# Fitting a minibinder to the ribonuclease P protein

The binder covers a patch of the ribonuclease P protein component from Clostridium acetobutylicum, where exposed strands are flanked by helices and loops rich in lysine and arginine. All structures and binding outcomes here are predictions, with no measurements behind them.

Target sequence: MKENRIRKNAEFRRVYRKGKSFSNRLLVLYVYKNYILKDINRIGISVSKKVGKSVVRSRVKRLIGESYRLNSSNLKKGHDFVIIARTACNGKRYSDIEDSIKNLFNKAGLVIYDEKNIT

Starting 65-residue binder: ENENGPFGMKFESDEEETEFQIEVFTKAFLQNGGSDEETVKKVLKETGGDSEKAIEKIRELIAEQ

Predicted complex (target, then binder):
């Protein structure tokens, strides 16, 4: 996969214990500035048993991952993210998840606007 | 440490997952909520770490008329 995933529990813990949190009704986002990996962003996604059964959890994780992939190109680099699904994600549509993710990255101040493309 | 599971973090028990939920939602609620830390901790203990129930409980505790 292309979005650089966090794959170890210790890395998840570092992000949510040392990072800043942002939340809305569907998701919690933790942001940790990675001064070693300055040129990329990495993401970890956590969907607990409280969200639903395996089929529901797989769908929720996929929607979060896809929404991040399609909406991450304009984010400031050098961060590790952890996104945690809240129980309200059960049954939500892609557009609901996408709006939630966009809202969180805006709250975090991580979105790069068109003026960053000016030389 | 071992790779995480298919749904993100891998837990050894339901109790470990509950403690994770309490930790991550308590911190998020403190940074986004209007109540002090002591009240938030009390409510999370009373609601078993369920952040949605905790938020509802805190709204009940805020004097709204």
């Amino acid at each position: 996969m292309k979005e650089n995933r966090i794959r170890k529990n210790a890395e998840f813990r570092r992000v949510y214990r040392k990072g800043k949190s942002f939340s809305n009704r569907l998701l919690v986002l933790y942001v940790y500035k990675n001064y070693i990996l300055k040129d990329i962003n990495r993401i970890g996604i956590s969907v607990s048993k409280k969200v639903g059964k395996s089929v529901v959890r797989s769908r929720v994780k996929r929607l979060i991952g896809e929404s991040y992939r399609l909406n991450s190109s304009n984010l400031k680099k050098g961060h590790d993210f952890v996104i945690i699904a809240r129980t309200a994600c059960n049954g939500k549509r892609y557009s609901d998840i996408e709006d939630s993710i966009k809202n969180l990255f805006n709250k975090a101040g991580l979105v790069i606007y068109d003026e960053k493309n000016i030389t | 440490e071992n790779e995480n599971g298919p749904f993100g973090m891998k837990f050894e028990s339901d109790e470990e997952e509950t403690e994770f939920q309490i930790e991550v939602f308590t911190k998020a609620f403190l940074q986004n909520g209007g109540s002090d830390e002591e009240t938030v901790k009390k409510v999370l203990k009373e609601t078993g770490g369920d952040s949605e129930k905790a938020i509802e409980k805190i709204r009940e505790l805020i004097a709204e008329q």

Each mutant is made from the reference, the best design so far, and compared with it. Substitutions are always in the binder.

## Ala28 to Lys

Q: Would Ala28 to Lys change predicted binding?

A: Yes, it becomes far weaker, with no reliable pose. Ala28, in the binder's first helix, rests against target Val28, where a long, charged side chain probably fits poorly.

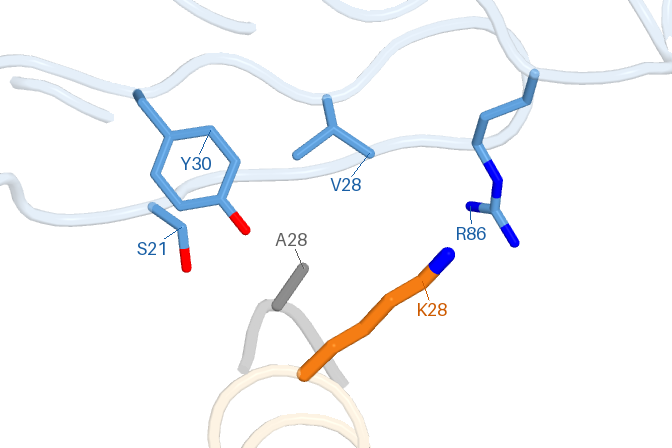
Ala28 to Lys near target Val28 and Tyr30, with the old side chain gray, the new one orange and target residues blue. Dashes in these pictures mark polar contacts in a single prediction; the text counts only contacts that most of the models share.

## Glu23 to Asp

Q: Is the Glu23 to Asp mutant expected to bind better or worse?

A: Worse, and its placement is uncertain. Glu23, in the first helix, lies against target Tyr16 and forms a salt bridge with target Arg17. Aspartate keeps the charge but may be too short for this spot.

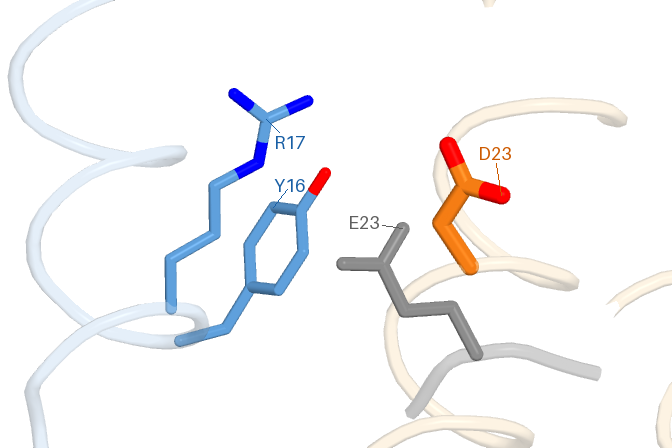
Glu23 to Asp beside target Tyr16 and Arg17.

## Phe7 to Met

Q: How does Phe7 to Met affect modelled recognition of the target?

A: Recognition suffers. Phe7, in the binder's opening loop, packs against target Ser54, Arg57 and Ser58 and pairs backbones with target Val47. The mutant has no dependable pose, leaving the cause unclear.

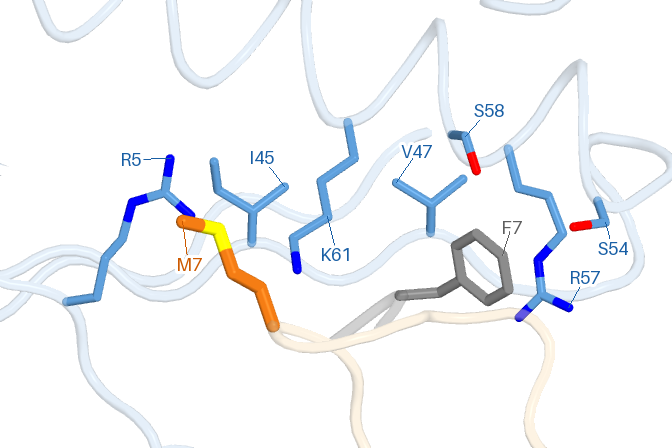
Phe7 to Met, overlaid on the earlier pose, near target Val47, Ser54, Arg57 and Ser58.

## Lys10 to Tyr

Q: Where does the Lys10 to Tyr mutant stand in predicted binding?

A: Behind the reference, with no clear docking position. Lys10, in the same loop, hydrogen-bonds to target Asn9 through its backbone. Tyrosine could do that too, so this contact does not explain the loss.

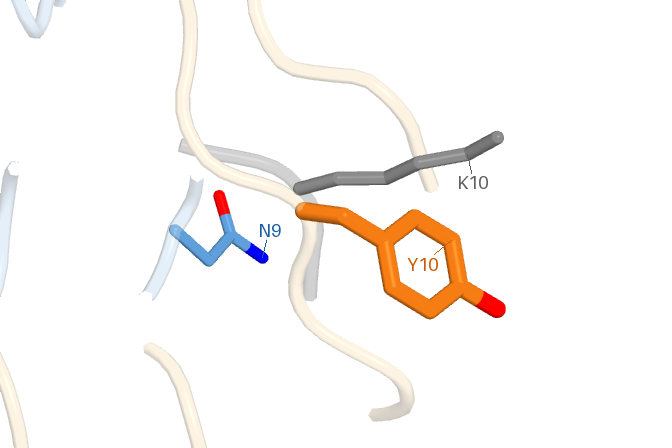
Lys10 to Tyr beside target Asn9.

## Lys27 to Phe

Q: How would Lys27 to Phe change the computed interaction?

A: It would weaken it greatly, leaving the pose unresolved. From the first helix, Lys27 leans on target Tyr30 and hydrogen-bonds to the target backbone at Tyr16, Arg17 and Gly19. A nonpolar ring likely suits these polar surroundings poorly.

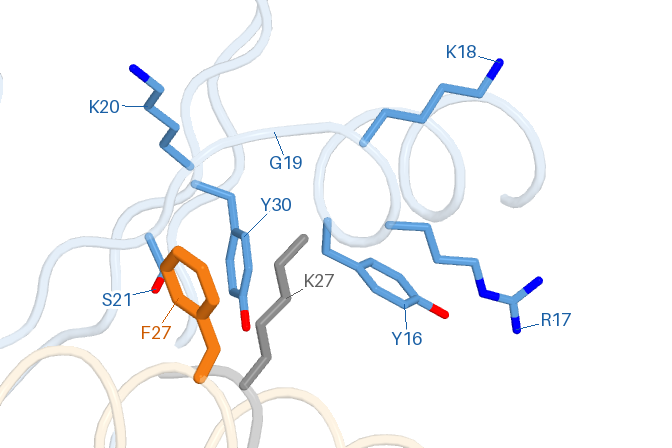
Lys27 to Phe, overlaid on the earlier pose, near target Tyr16, Arg17, Gly19 and Tyr30.

## Gly5 to Ala, Val24 to Thr

Q: What consequence do Gly5 to Ala and Val24 to Thr have for predicted binding?

A: It becomes weaker, and no firm pose emerges. Loop residue Gly5 only grazes target Lys61, while helical Val24 nestles against target Tyr16, Tyr30 and Ile84. A hydroxyl may be unwelcome in that hydrophobic patch, though either substitution could be responsible.

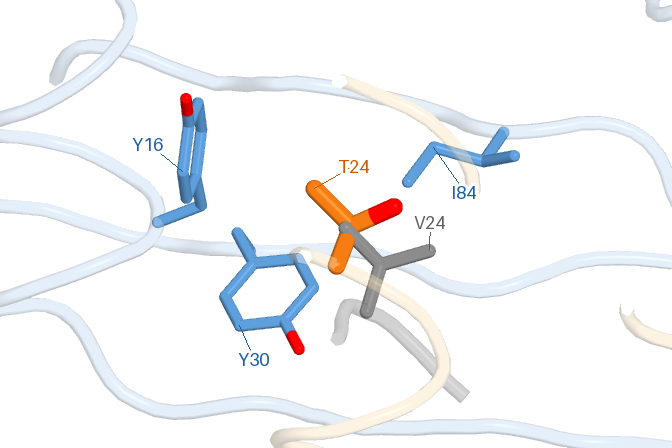
Val24 to Thr among target Tyr16, Tyr30 and Ile84.

## Lys42 to Ala

Q: Would Lys42 to Ala alter modelled binding?

A: Yes, it becomes stronger, and this mutant is the new reference. Neither residue at this second-helix position touches the target steadily. Elsewhere, binder Phe29 gains packing on target Arg86 and binder Glu23 a hydrogen bond to target Tyr16, while binder Asn4 loses contacts. Removing positive charge may help against so basic a target.

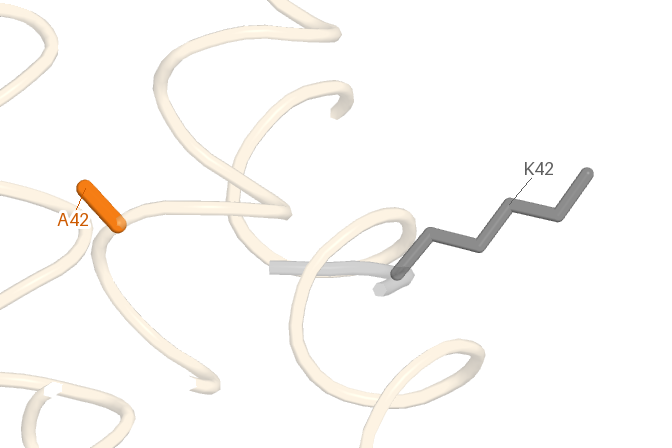
Lys42 to Ala, with the old binder overlaid on the new pose and no target residue close enough to draw.

## Glu17 to Gln, Gln31 to Phe

Q: With Glu17 to Gln and Gln31 to Phe, is binding predicted to be better or worse?

A: Much worse, without a trustworthy pose. In the first helix, Glu17 brushes target Ser48 and Lys49, and Gln31 hydrogen-bonds to target Ser21. Losing either the negative charge or the bonding amide could matter.

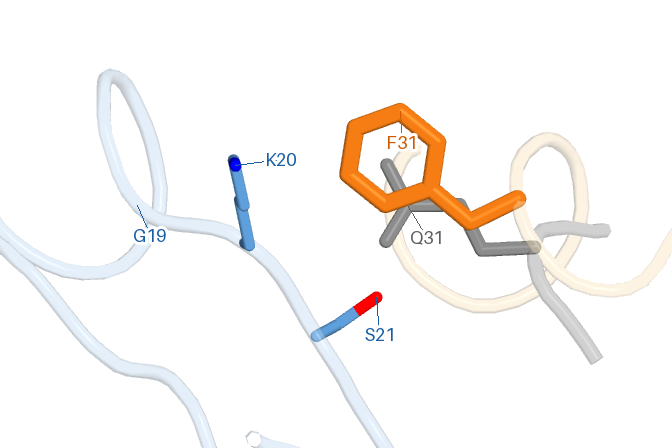
Gln31 to Phe, overlaid on the earlier pose, near target Gly19, Lys20 and Ser21.

## Lys27 to Arg

Q: What does Lys27 to Arg do to computed recognition?

A: Recognition improves, and arginine is carried forward. It gives up lysine's hydrogen bonds to the target backbone but packs on target Tyr30 and Arg17, despite the latter's like charge. Binder Glu23 regains its salt bridge with that arginine. The broad, polar guanidinium group may fit this surface better.

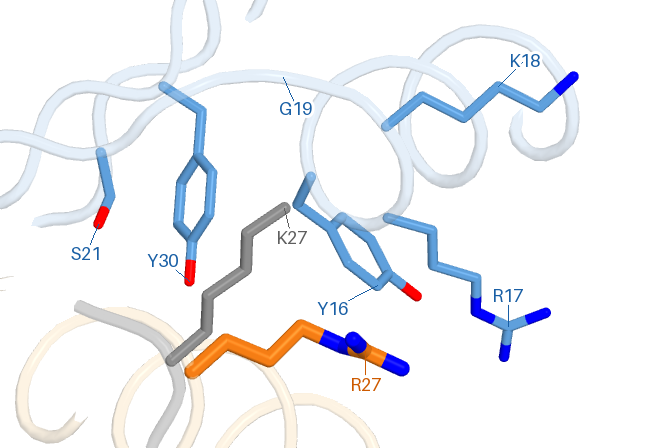
Lys27 to Arg near target Tyr16, Arg17 and Tyr30.

## Phe7 to Asn

Q: Where does Phe7 to Asn place the binder in predicted binding?

A: About level with the reference, which stays. The ring's packing and the backbone pairing disappear, and asparagine merely skims target Phe12, Ile45 and Lys61. Those original contacts therefore seem dispensable.

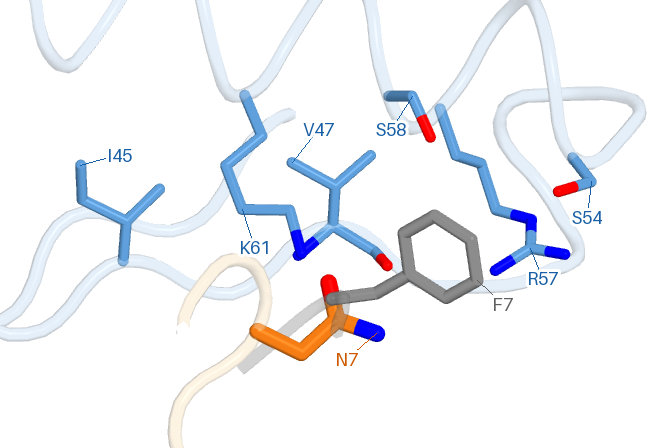
Phe7 to Asn near target Ile45, Val47, Arg57 and Lys61.

## Asn4 to Ser, Phe7 to Trp, Val24 to Asp, Phe25 to Val

Q: How would Asn4 to Ser, Phe7 to Trp, Val24 to Asp and Phe25 to Val change the modelled interaction?

A: They would weaken it sharply, leaving no credible pose. Besides altering the opening loop, they put a charge against target Tyr16 and Ile84 and remove the ring covering target Val28, Ile84 and Arg86. Disrupted hydrophobic packing is plausible, but no substitution is isolated.

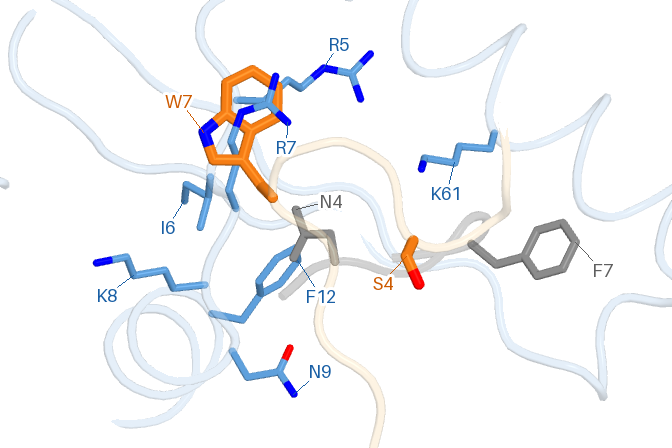
Phe7 to Trp and Asn4 to Ser, overlaid on the earlier pose, near target Ile6, Arg7, Phe12 and Lys61.

## Asn4 to Gly, Phe7 to Asn

Q: What follows for predicted binding from Asn4 to Gly and Phe7 to Asn?

A: It is essentially unchanged, so the reference stays. Binder position 4 trades contacts with target Ile6, Arg7 and Phe12 for a backbone hydrogen bond to target Lys61, and binder Asn7 settles on target Arg5. This loop apparently tolerates different arrangements.

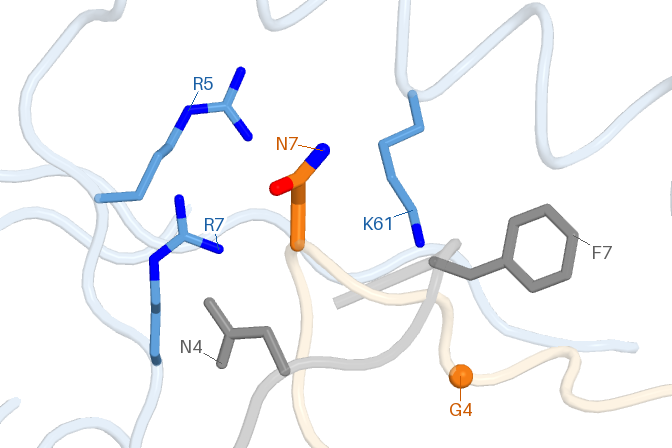
Phe7 to Asn and Asn4 to Gly, with the old binder overlaid on the new pose, near target Arg5, Arg7 and Lys61.

## Phe20 to Trp, Gly49 to Asp

Q: Would Phe20 to Trp and Gly49 to Asp make a difference to computed binding?

A: Yes, it becomes stronger, and both are kept. In the first helix, tryptophan retains phenylalanine's packing on target Tyr16 and Ser46 and also reaches target Ile84. Loop residue Asp49 has no lasting contact but adds negative charge. Either could contribute.

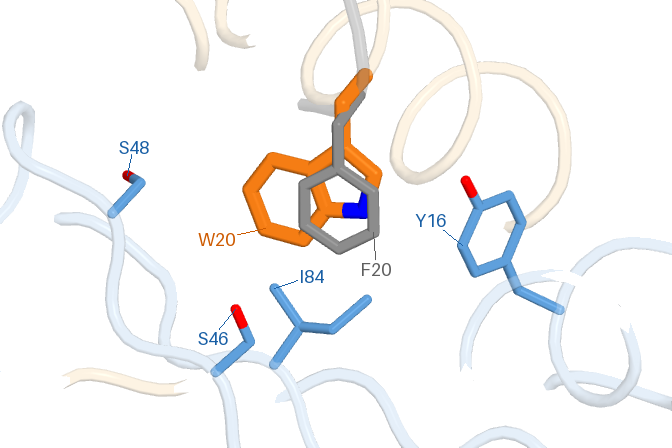
Phe20 to Trp near target Tyr16, Ser46 and Ile84.

## Gly48 to Gln

Q: Is the Gly48 to Gln mutant expected to bind better or worse?

A: Far worse. In the loop after the second helix, glutamine packs on target Lys50, which glycine hardly touches. The pose shifts, however, and binder Asn4 loses hold of target Arg7 and Phe12. The added contact alone does not explain the decline.

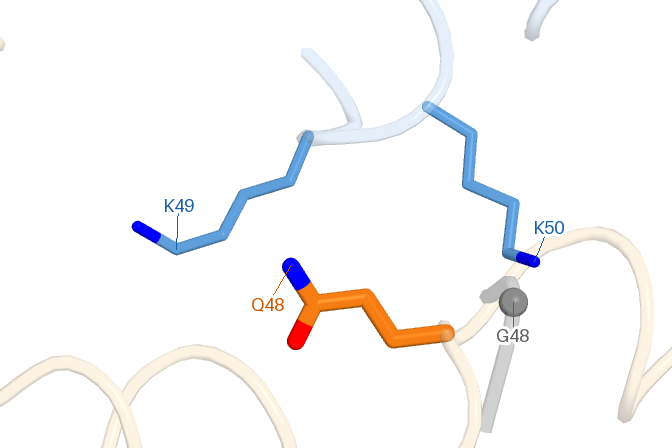
Gly48 to Gln, with the old binder overlaid on the new pose, beside target Lys49 and Lys50.

## Phe7 to Tyr, Phe29 to Ile, Asn32 to Tyr, Glu46 to Trp

Q: How do Phe7 to Tyr, Phe29 to Ile, Asn32 to Tyr and Glu46 to Trp affect predicted recognition?

A: Recognition suffers badly, and the pose moves. Binder Tyr7 relocates to target Ile43 and Ile45, while binder Tyr32 still hydrogen-bonds to target Ser23. Target Arg86 loses Phe29's packing and Glu46's salt bridge, though tryptophan now lies against it. Those losses may matter, but the effects cannot be separated.

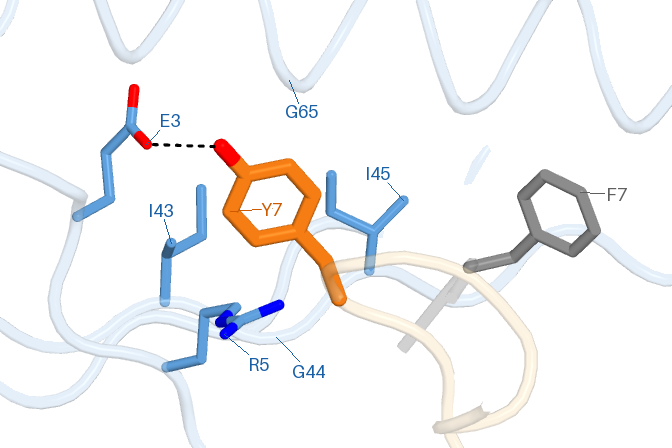
Phe7 to Tyr, with the old binder overlaid on the new pose, near target Ile43, Ile45 and Gly65.

## Phe7 to Asn, Glu17 to Asp, Glu23 to Gln, Gly48 to Gln

Q: Where do Phe7 to Asn, Glu17 to Asp, Glu23 to Gln and Gly48 to Gln leave modelled binding?

A: Ahead of the reference, and all are carried forward. Binder Asp17 adds a hydrogen bond to target Ser48, and binder Gln48 adds one to the backbone of target Lys50. Binder Gln23 stays on target Tyr16 without the salt bridge, while Asn7 makes little contact. Since Gln48 alone is predicted to be harmful, context evidently matters, and no single substitution earns the credit.

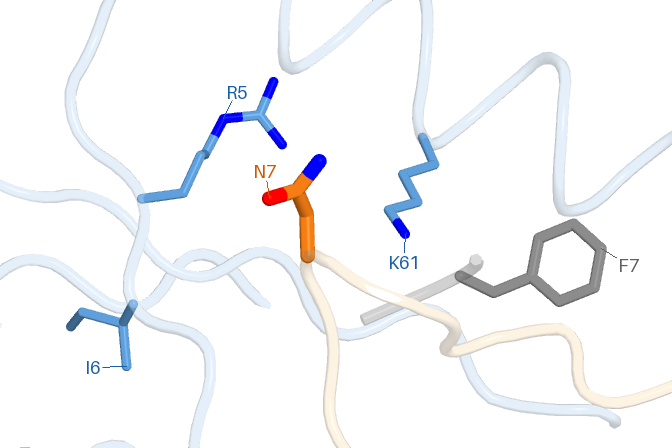
Phe7 to Asn, with the old binder overlaid on the new pose, near target Arg5, Ile6 and Lys61.

## Trp20 to Met

Q: How would Trp20 to Met change the predicted interaction?

A: It would weaken it greatly, with no convincing pose. Trp20 now packs on target Phe12, Arg13 and Tyr16 and hydrogen-bonds to target Ser46. Methionine probably cannot replace that broad aromatic face, so tryptophan stays.

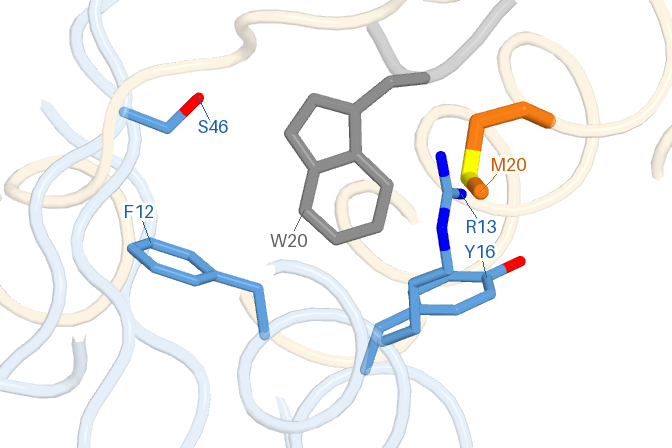
Trp20 to Met, overlaid on the earlier pose, near target Phe12, Arg13, Tyr16 and Ser46.

## What the target wants

The best design carries Asn7, Asp17, Trp20, Gln23, Arg27, Ala42, Gln48 and Asp49. It is predicted to bind far better than the start, with a confidently modelled interface.

Final binder: ENENGPNGMKFESDEEDTEWQIQVFTRAFLQNGGSDEETVKAVLKETQDDSEKAIEKIRELIAEQ

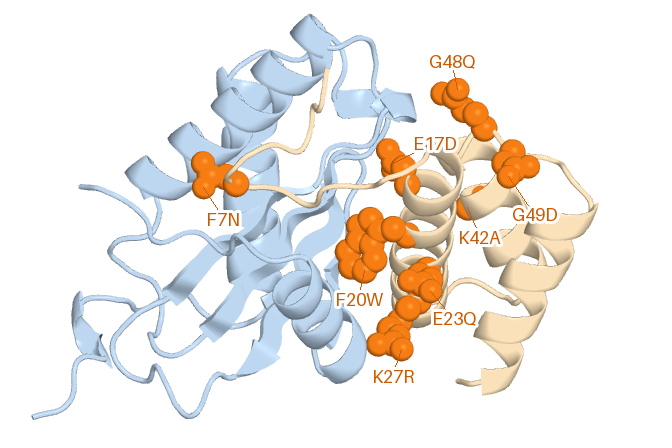
The final complex, with the target pale blue, the binder pale orange and side chains that differ from the start as orange spheres.

The predictions favor a first helix with an aromatic at binder position 20, hydrophobic residues at 24 and 25, and a small residue at 28, together covering target Phe12, Tyr16, Val28, Tyr30 and Ile84. Beside these, they favor arginine at binder position 27 and a side chain as long as glutamate or glutamine at 23.

At the rim, the favored design sets binder Asp14 and Asp17 by target Lys49, binder Phe29 and Glu46 against target Arg86, and binder Gln31 and Asn32 on target Ser21 and Ser23, though none of these is tested alone. Less positive charge appears helpful, and binder position 7 needs no ring.

The predictions argue against lysine at binder position 28, phenylalanine at 27, methionine at 20 or 7, aspartate at 23, tyrosine at 10, glutamine at 48 on its own and, less certainly, polar residues at 24.